# Designing a minibinder against a RES domain protein

The target is a RES domain-containing protein from Pseudomonadota. Its binding site combines several strands with neighboring helices and loops.

Target sequence: MSGHRVDGLSGAGAKITGGRWNSPGRAVLYCSSSIALAALETIVHLSQGTLPLDRFLVRVTIPDRLWRARETLTLAAAPVAWDALPASPASRRYGDEWLDQSRSAVLEIPSIVVPEEYNVLVNPNHARALEVTATVMRPWCYDLRLH

The binder has 71 residues, arranged as a helix, two strands and a tail.

Starting sequence: QRRRLSEAERRRLLMRQAFEMLRRQAARDEREAEREAARSAAGGGGHHRIFYAQARFDFENQTLEYVPFDQ

Co-folded model of the target and the binder:
Amino acid sequence: MSGHRVDGLSGAGAKITGGRWNSPGRAVLYCSSSIALAALETIVHLSQGTLPLDRFLVRVTIPDRLWRARETLTLAAAPVAWDALPASPASRRYGDEWLDQSRSAVLEIPSIVVPEEYNVLVNPNHARALEVTATVMRPWCYDLRLH
Amino acid sequence: QRRRLSEAERRRLLMRQAFEMLRRQAARDEREAEREAARSAAGGGGHHRIFYAQARFDFENQTLEYVPFDQ
């Protein structure tokens, strides 16, 4: 019922810090195929001993026709060192080019945490990003045992 | 290993307040979108895919921010 278009979520997170697939200064939405994967992706990047207390779970809805128009980066085609820890320039360059060239609204990428699964990026500046909606589901409270 | 229960509890209360604010704004935005949709013949339907993200609430600016998973 209540939802926002992806371009309606003001974003400074990935834009300020950058991420594995984007340099600072570029807005992008990082999503996972499941709530559990989204939690794992977040936890493995946190500093030891800290749990975020300022997060919301967001459900991102992508129309099937837009999903079918996505770009897909398979494990076989992924740039060398895409899975480096910490993140390497290779994956950042790939993501930056995808964003700068507006190649698609949606990019499917491999997950380092669970290689059998995938993560999804949404370019909020793409013309078709208006077709994507985001709904804030609830505050996300991590179980303390995940420390 | 329970940190400061009162600190975590305070942050949960602030987050609940932020959530209620976001719900009210989303409901207002939904009514505006319904008015615009009533003016256009835009049809929609079909299947969709569901994905999940995290957003951080910026209390100073009262905005949601996309959060990268993988840094």

All structures and effects on binding described here are computed, not measured in an experiment. Each variant is compared with the baseline, the best design up to that point. Residues belong to the binder unless marked as the target's.

## The tail and first strand

Q: What follows from changing Arg2 to Tyr, Arg12 to Lys and Tyr66 to Asn?

A: The predicted effect is neutral, so the baseline stays. Positions 2 and 12 make no lasting contact in either form. Asn66 gives up target Leu9 and a backbone hydrogen bond with target Ala14, but bonds to the backbone of target Tyr30, perhaps an even trade.

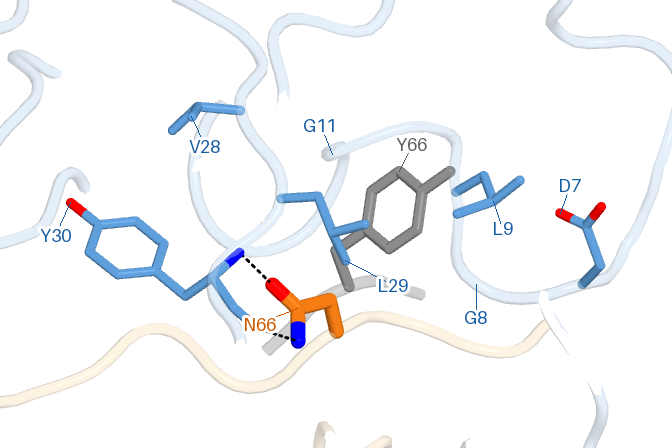
Tyr66 to Asn near target Leu9, Leu29 and Tyr30, with the old side chain gray, the new one orange and target residues blue. Only one of the repeated predictions is pictured each time, with dashes for its possible hydrogen bonds; the discussion ignores those that don't recur across predictions.

Q: How does a variant with Glu30 to Phe and Tyr52 to Leu fare?

A: Its predicted effect is strongly negative, and it is dropped. Tyr52 lies against target Ser34, Ile35, Leu57 and Arg59, while Glu30 only grazes the target. The variant cannot be placed reliably, so there are no new contacts to show which substitution is responsible.

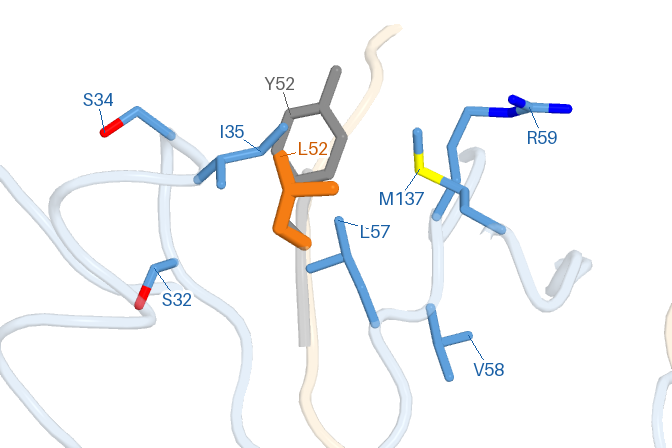
Tyr52 to Leu near target Ser34, Ile35, Leu57 and Arg59.

Q: What about Arg12 to Leu with Arg49 to Val?

A: Predicted binding is essentially unchanged, and neither is kept. Position 12 remains out of contact. Val49 loses the salt bridge to target Asp64 but retains the backbone bond with target Ile62 and packing on target Trp67, suggesting that the charge is dispensable.

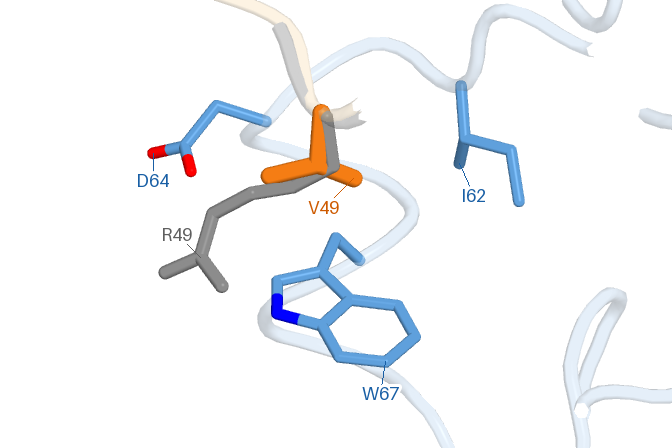
Arg49 to Val beside target Ile62, Asp64 and Trp67.

## The middle of the first strand

Q: What does Gln54 to Leu do alone?

A: The predicted effect is positive, and Leu54 joins the baseline. Glutamine hydrogen-bonds to target Thr42 and Tyr142; leucine instead packs against target Thr42, Leu57, Trp140 and Tyr142. This largely nonpolar pocket probably suits a hydrocarbon side chain better than an amide, which is costly to remove from water.

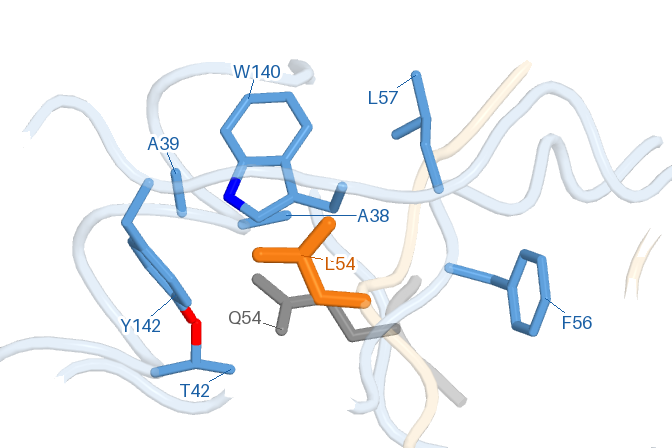
Gln54 to Leu among target Thr42, Leu57, Trp140 and Tyr142.

Q: What happens with Leu54 to Ile and Glu65 to Asp?

A: The baseline stands, as the predicted effect is neutral. Ile54 keeps target Trp140 and Tyr142 and trades target Thr42 and Leu57 for Ala38, Ala39 and Arg55. The pocket appears to accept either shape. Asp65 only brushes target Ala12.

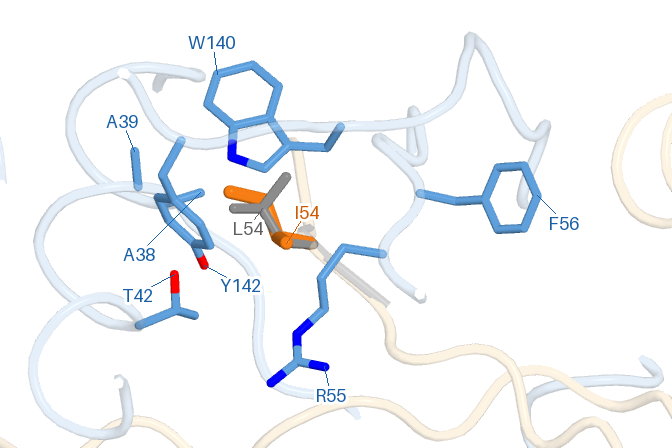
Leu54 to Ile among target Ala38, Ala39, Trp140 and Tyr142.

Q: How do Met15 to Gln, Tyr52 to Val and Gln71 to Thr affect the design?

A: Together they have a negative predicted effect and are discarded. Val52 keeps the backbone bond with target Ser32 but no longer reaches target Leu57 or Arg59. Gln15 gains hydrogen bonds to the target backbone, while Thr71 loses the bond to target Thr17. Removing the ring at 52 is a plausible cause, though it is not isolated.

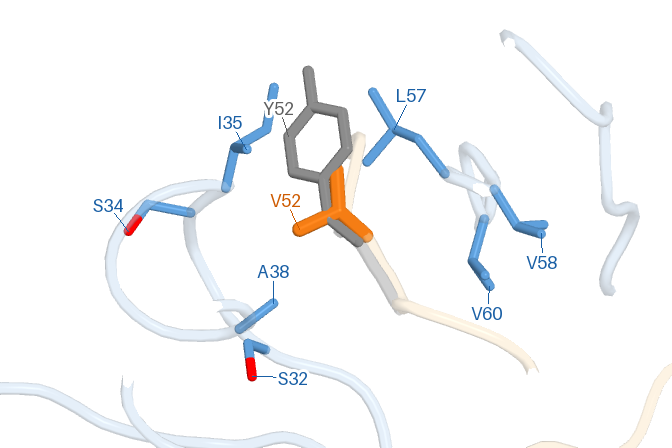
Tyr52 to Val near target Ser32, Ser34, Ile35 and Leu57.

Q: What comes of Phe19 to Val, Phe51 to Leu and Leu64 to Phe?

A: The predicted effect is strongly negative; none is retained. Val19 loses the ring's packing along target Val136 to Pro139, and Leu51 loses target Ser33, Trp67 and Tyr118. Phe64 adds contacts with target Leu9 and Val136, apparently without making up for those losses.

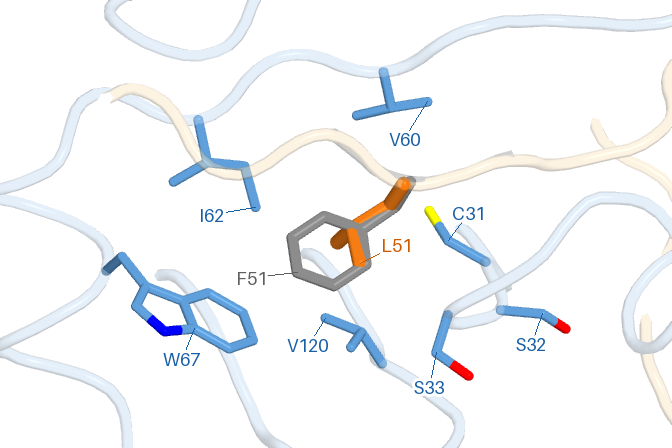
Phe51 to Leu near target Cys31, Ile62, Trp67 and Val120.

Q: What is the result of Ala26 to Asn with Leu54 to Gln?

A: A negative effect is predicted, so Leu54 stays. Asn26 gains a hydrogen bond to the backbone of target Val136. Gln54 bonds to target Tyr142 but loses target Leu57, consistent with the earlier preference for nonpolar packing here.

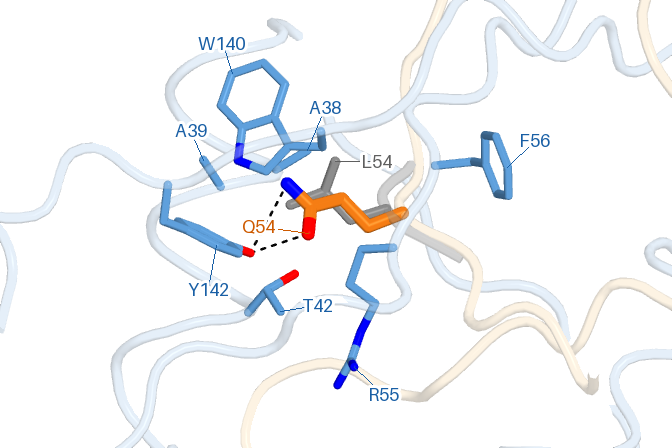
Leu54 to Gln beside target Thr42, Trp140 and Tyr142.

Q: How does the design respond to Phe51 to Ile, Gln62 to Asn and Glu65 to Asp?

A: The predicted effect is positive, and all three enter the baseline. Ile51 keeps target Cys31, Ile62, Trp67 and Val120, adds packing on target Val60, and leaves target Ser32, Ser33 and Tyr118. Isoleucine favors strands and may fit this hydrophobic patch well. Asn62 and Asp65 make only glancing contacts.

The binder also shifts, bringing Met15 onto target Val44 and Val113, and Phe19 onto target Ala36. The gain cannot be assigned to any one substitution.

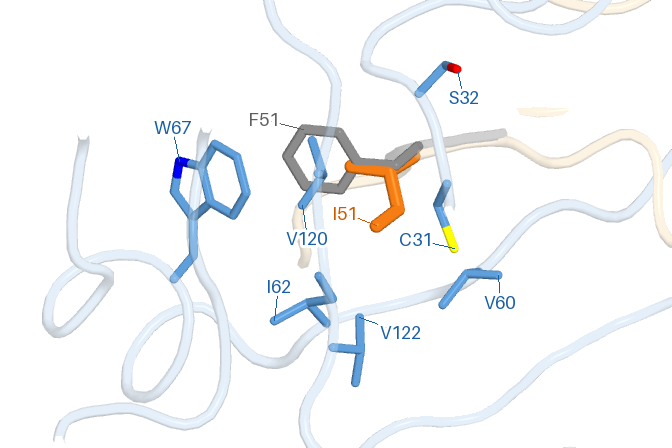
Phe51 to Ile among target Cys31, Val60, Ile62, Trp67 and Val120.

## The helix and tail

Q: What do Met21 to Ser, Leu22 to Gln and Val67 to Asn do?

A: Their predicted effect is strongly negative, leaving the baseline as it is. Met21 rests on target Arg145 and Leu146, and Leu22 on target Ala36, Ala39, Leu40, Tyr142 and Leu146. Their polar replacements hardly touch the target, and position 67 is peripheral either way. Loss of the helix's hydrophobic packing is the likely cause.

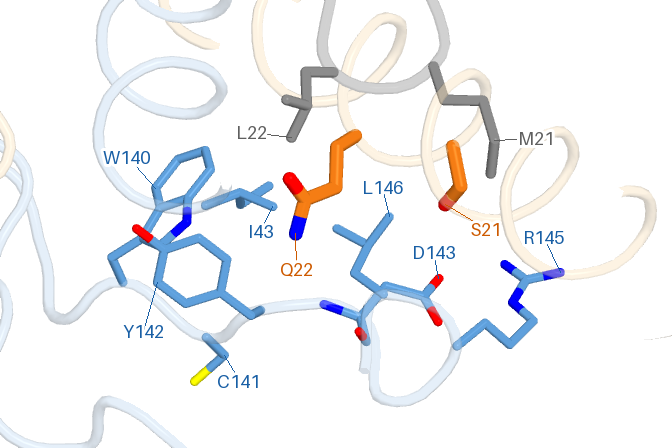
Leu22 to Gln and Met21 to Ser near target Tyr142, Arg145 and Leu146.

Q: What follows from Tyr52 to Phe, Tyr66 to Phe and Phe69 to Leu?

A: The predicted effect is neutral, and the variant is set aside. Phe52 preserves tyrosine's contacts, and Phe66 gains target Cys31 and Val60. Leu69 keeps target Glu41 and adds a hydrogen bond to target His45, but loses target Tyr30, Cys31 and Asn119. Gains and losses may cancel.

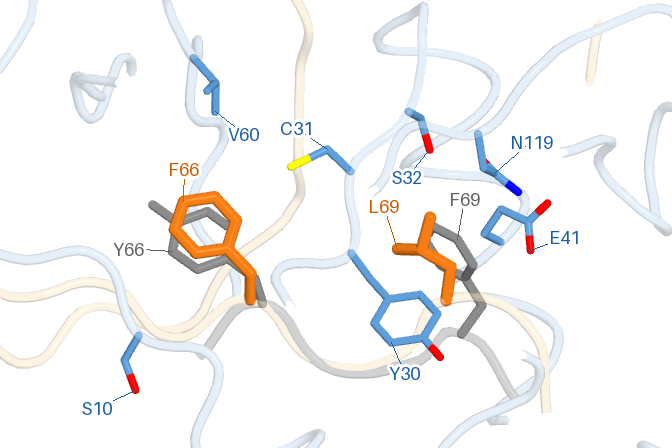
Tyr66 to Phe and Phe69 to Leu near target Tyr30, Cys31, Glu41 and Val60.

Q: What about just Tyr52 to Phe and Tyr66 to Phe?

A: This pair has a positive predicted effect and is carried forward. Phe52 still lies against target Ser34, Ile35, Arg59 and Met137. Phe66 packs among target Leu9, Leu29, Cys31, Val58 and Val60, with backbone bonds to target Tyr30 and now Ser10. Neither hydroxyl seems needed, although their separate effects are unknown. The previous variant differs only at 69, so the predictions favor phenylalanine over leucine there.

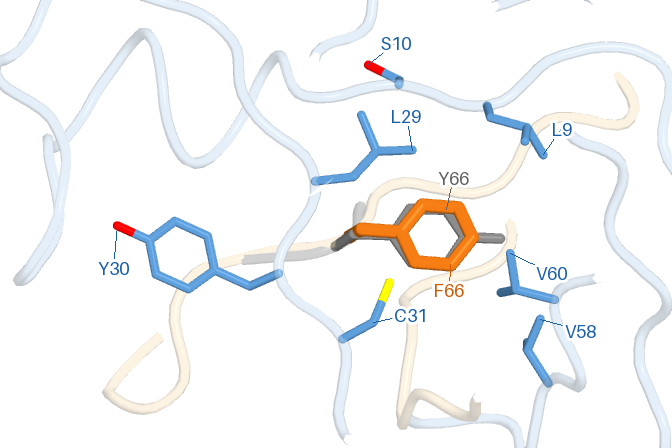
Tyr66 to Phe among target Leu9, Leu29, Cys31, Val58 and Val60.

## The ends of the first strand

Q: How does a variant with Met15 to Arg and Phe57 to Ile fare?

A: No appreciable effect is predicted, and the baseline holds. Arg15 keeps target Val113 but loses target Val44. Ile57 keeps target His4 and Phe56 but loses target Val6 and Val136, suggesting that the ring's extra reach is not essential.

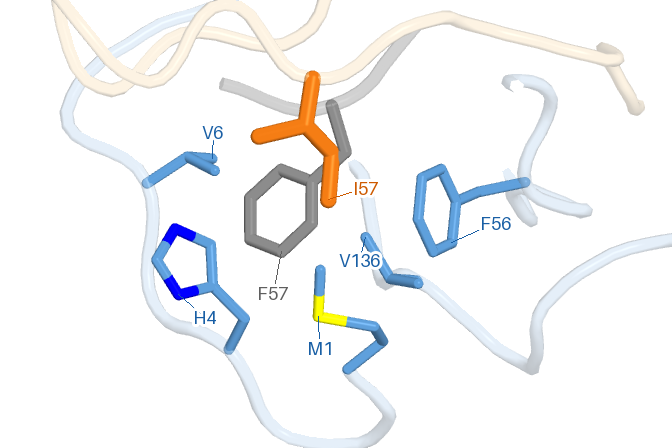
Phe57 to Ile near target His4, Val6, Phe56 and Val136.

Q: What happens with Arg49 to Trp and Thr63 to Ser?

A: The predicted effect is strongly negative, and both are dropped. Trp49 retains arginine's contacts and adds a hydrogen bond to target Asp64, while Ser63 loses packing on target Gly8. These local changes hardly explain so large a decline. Farther away, Phe19 leaves target Ala36 and Leu37, so a displaced helix may contribute.

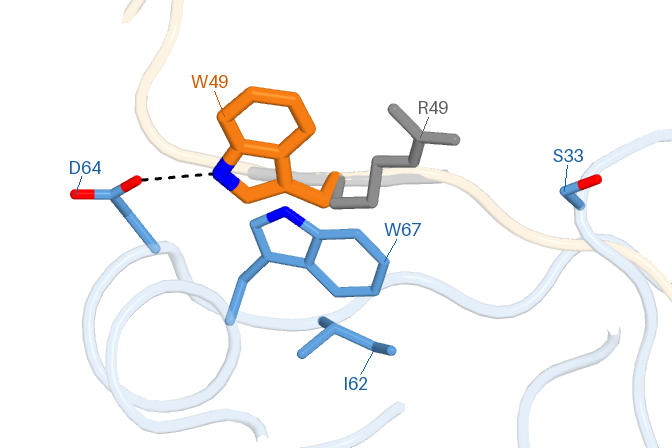
Arg49 to Trp beside target Ile62, Asp64 and Trp67.

Q: What does Arg56 to His do alone?

A: It has a strongly negative predicted effect, so Arg56 stays. Histidine still touches target Arg55 and avoids arginine's like-charge encounter with it, but loses the salt bridge to target Asp54. Phe19 again leaves target Ala36 and Leu37. The salt bridge may help hold the wider arrangement in place.

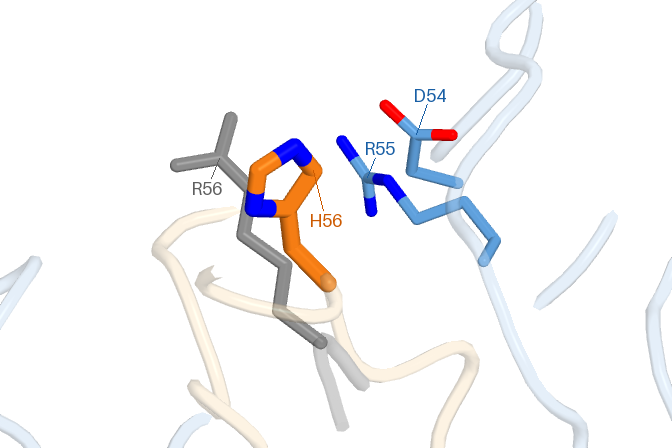
Arg56 to His beside target Asp54 and Arg55.

## Packing along the strands and tail

Q: What is the effect of Phe66 to Ala?

A: It is predicted to be neutral, and Phe66 remains in the baseline. Alanine loses target Cys31, Val58 and Val60, but keeps target Leu9 and Leu29 and the backbone bonds with target Ser10 and Tyr30. Backbone pairing may therefore matter more here than the ring does.

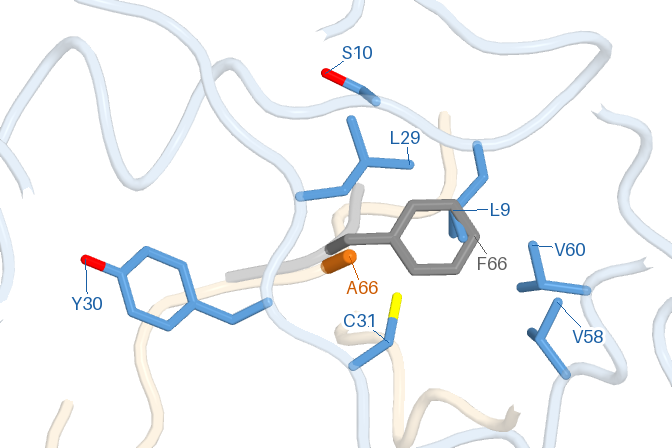
Phe66 to Ala near target Leu9, Ser10, Leu29 and Tyr30.

Q: What comes of Ala26 to Thr with Phe57 to Lys?

A: The predicted effect is again neutral, and neither is adopted. Thr26 keeps target Ile35 and adds target Trp140. Lys57 loses target Val6 and Val136 but hydrogen-bonds to target His4 and still lies against target Phe56, its long chain perhaps standing in for the ring.

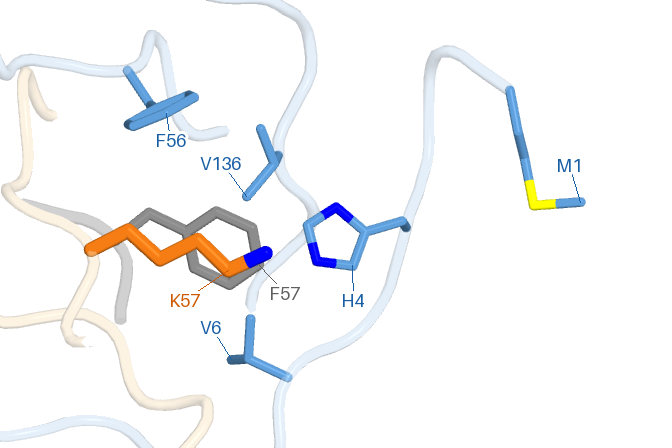
Phe57 to Lys near target His4, Val6, Phe56 and Val136.

Q: How do Asp29 to Gln, Leu54 to Pro and Asn62 to Ile affect the design?

A: A strongly negative effect is predicted, and the variant is discarded. Gln29 loses the salt bridge to target Arg138, and Ile62 loses hydrogen bonds to target His4 and Asp7. Pro54 gives up packing on target Ala39 and Leu57, and proline generally fits strands poorly. Any of these could contribute.

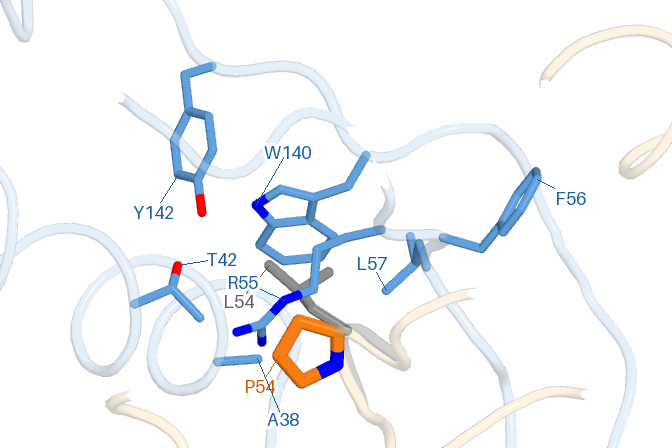
Leu54 to Pro among target Ala38, Thr42, Leu57 and Trp140.

## The interface as a whole

The best design carries Phe51 to Ile, Tyr52 to Phe, Gln54 to Leu, Gln62 to Asn, Glu65 to Asp and Tyr66 to Phe. Relative to the start, the predicted effect is strongly positive.

Final sequence: QRRRLSEAERRRLLMRQAFEMLRRQAARDEREAEREAARSAAGGGGHHRIIFALARFDFENNTLDFVPFDQ

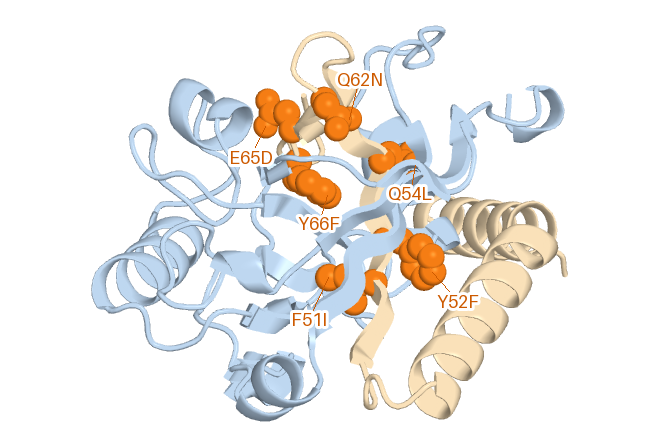
The whole final complex, with the target pale blue, the binder pale orange and side chains that differ from the start as orange spheres.

The predictions favor a binder that pairs its backbone with the target's strands and fills the adjoining nonpolar patches. On the first strand, that means leucine or isoleucine at 54 and arginine at 56, facing target Asp54. Isoleucine at 51 and an aromatic ring at 52 also appear favored, though only on evidence from combined substitutions.

Elsewhere, the favored design has a hydrophobic helix face built from Phe19, Met21 and Leu22, polar contacts from Asp29 and Asn62, and phenylalanine at 69. Positions 57 and 66 tolerate nonaromatic side chains, and 49 accepts valine.

The predictions argue most directly against glutamine at 54, histidine at 56 and leucine at 69. With less certainty, they disfavor proline at 54, aliphatic side chains at 52, polar ones at 21 and 22, and tryptophan at 49 combined with serine at 63.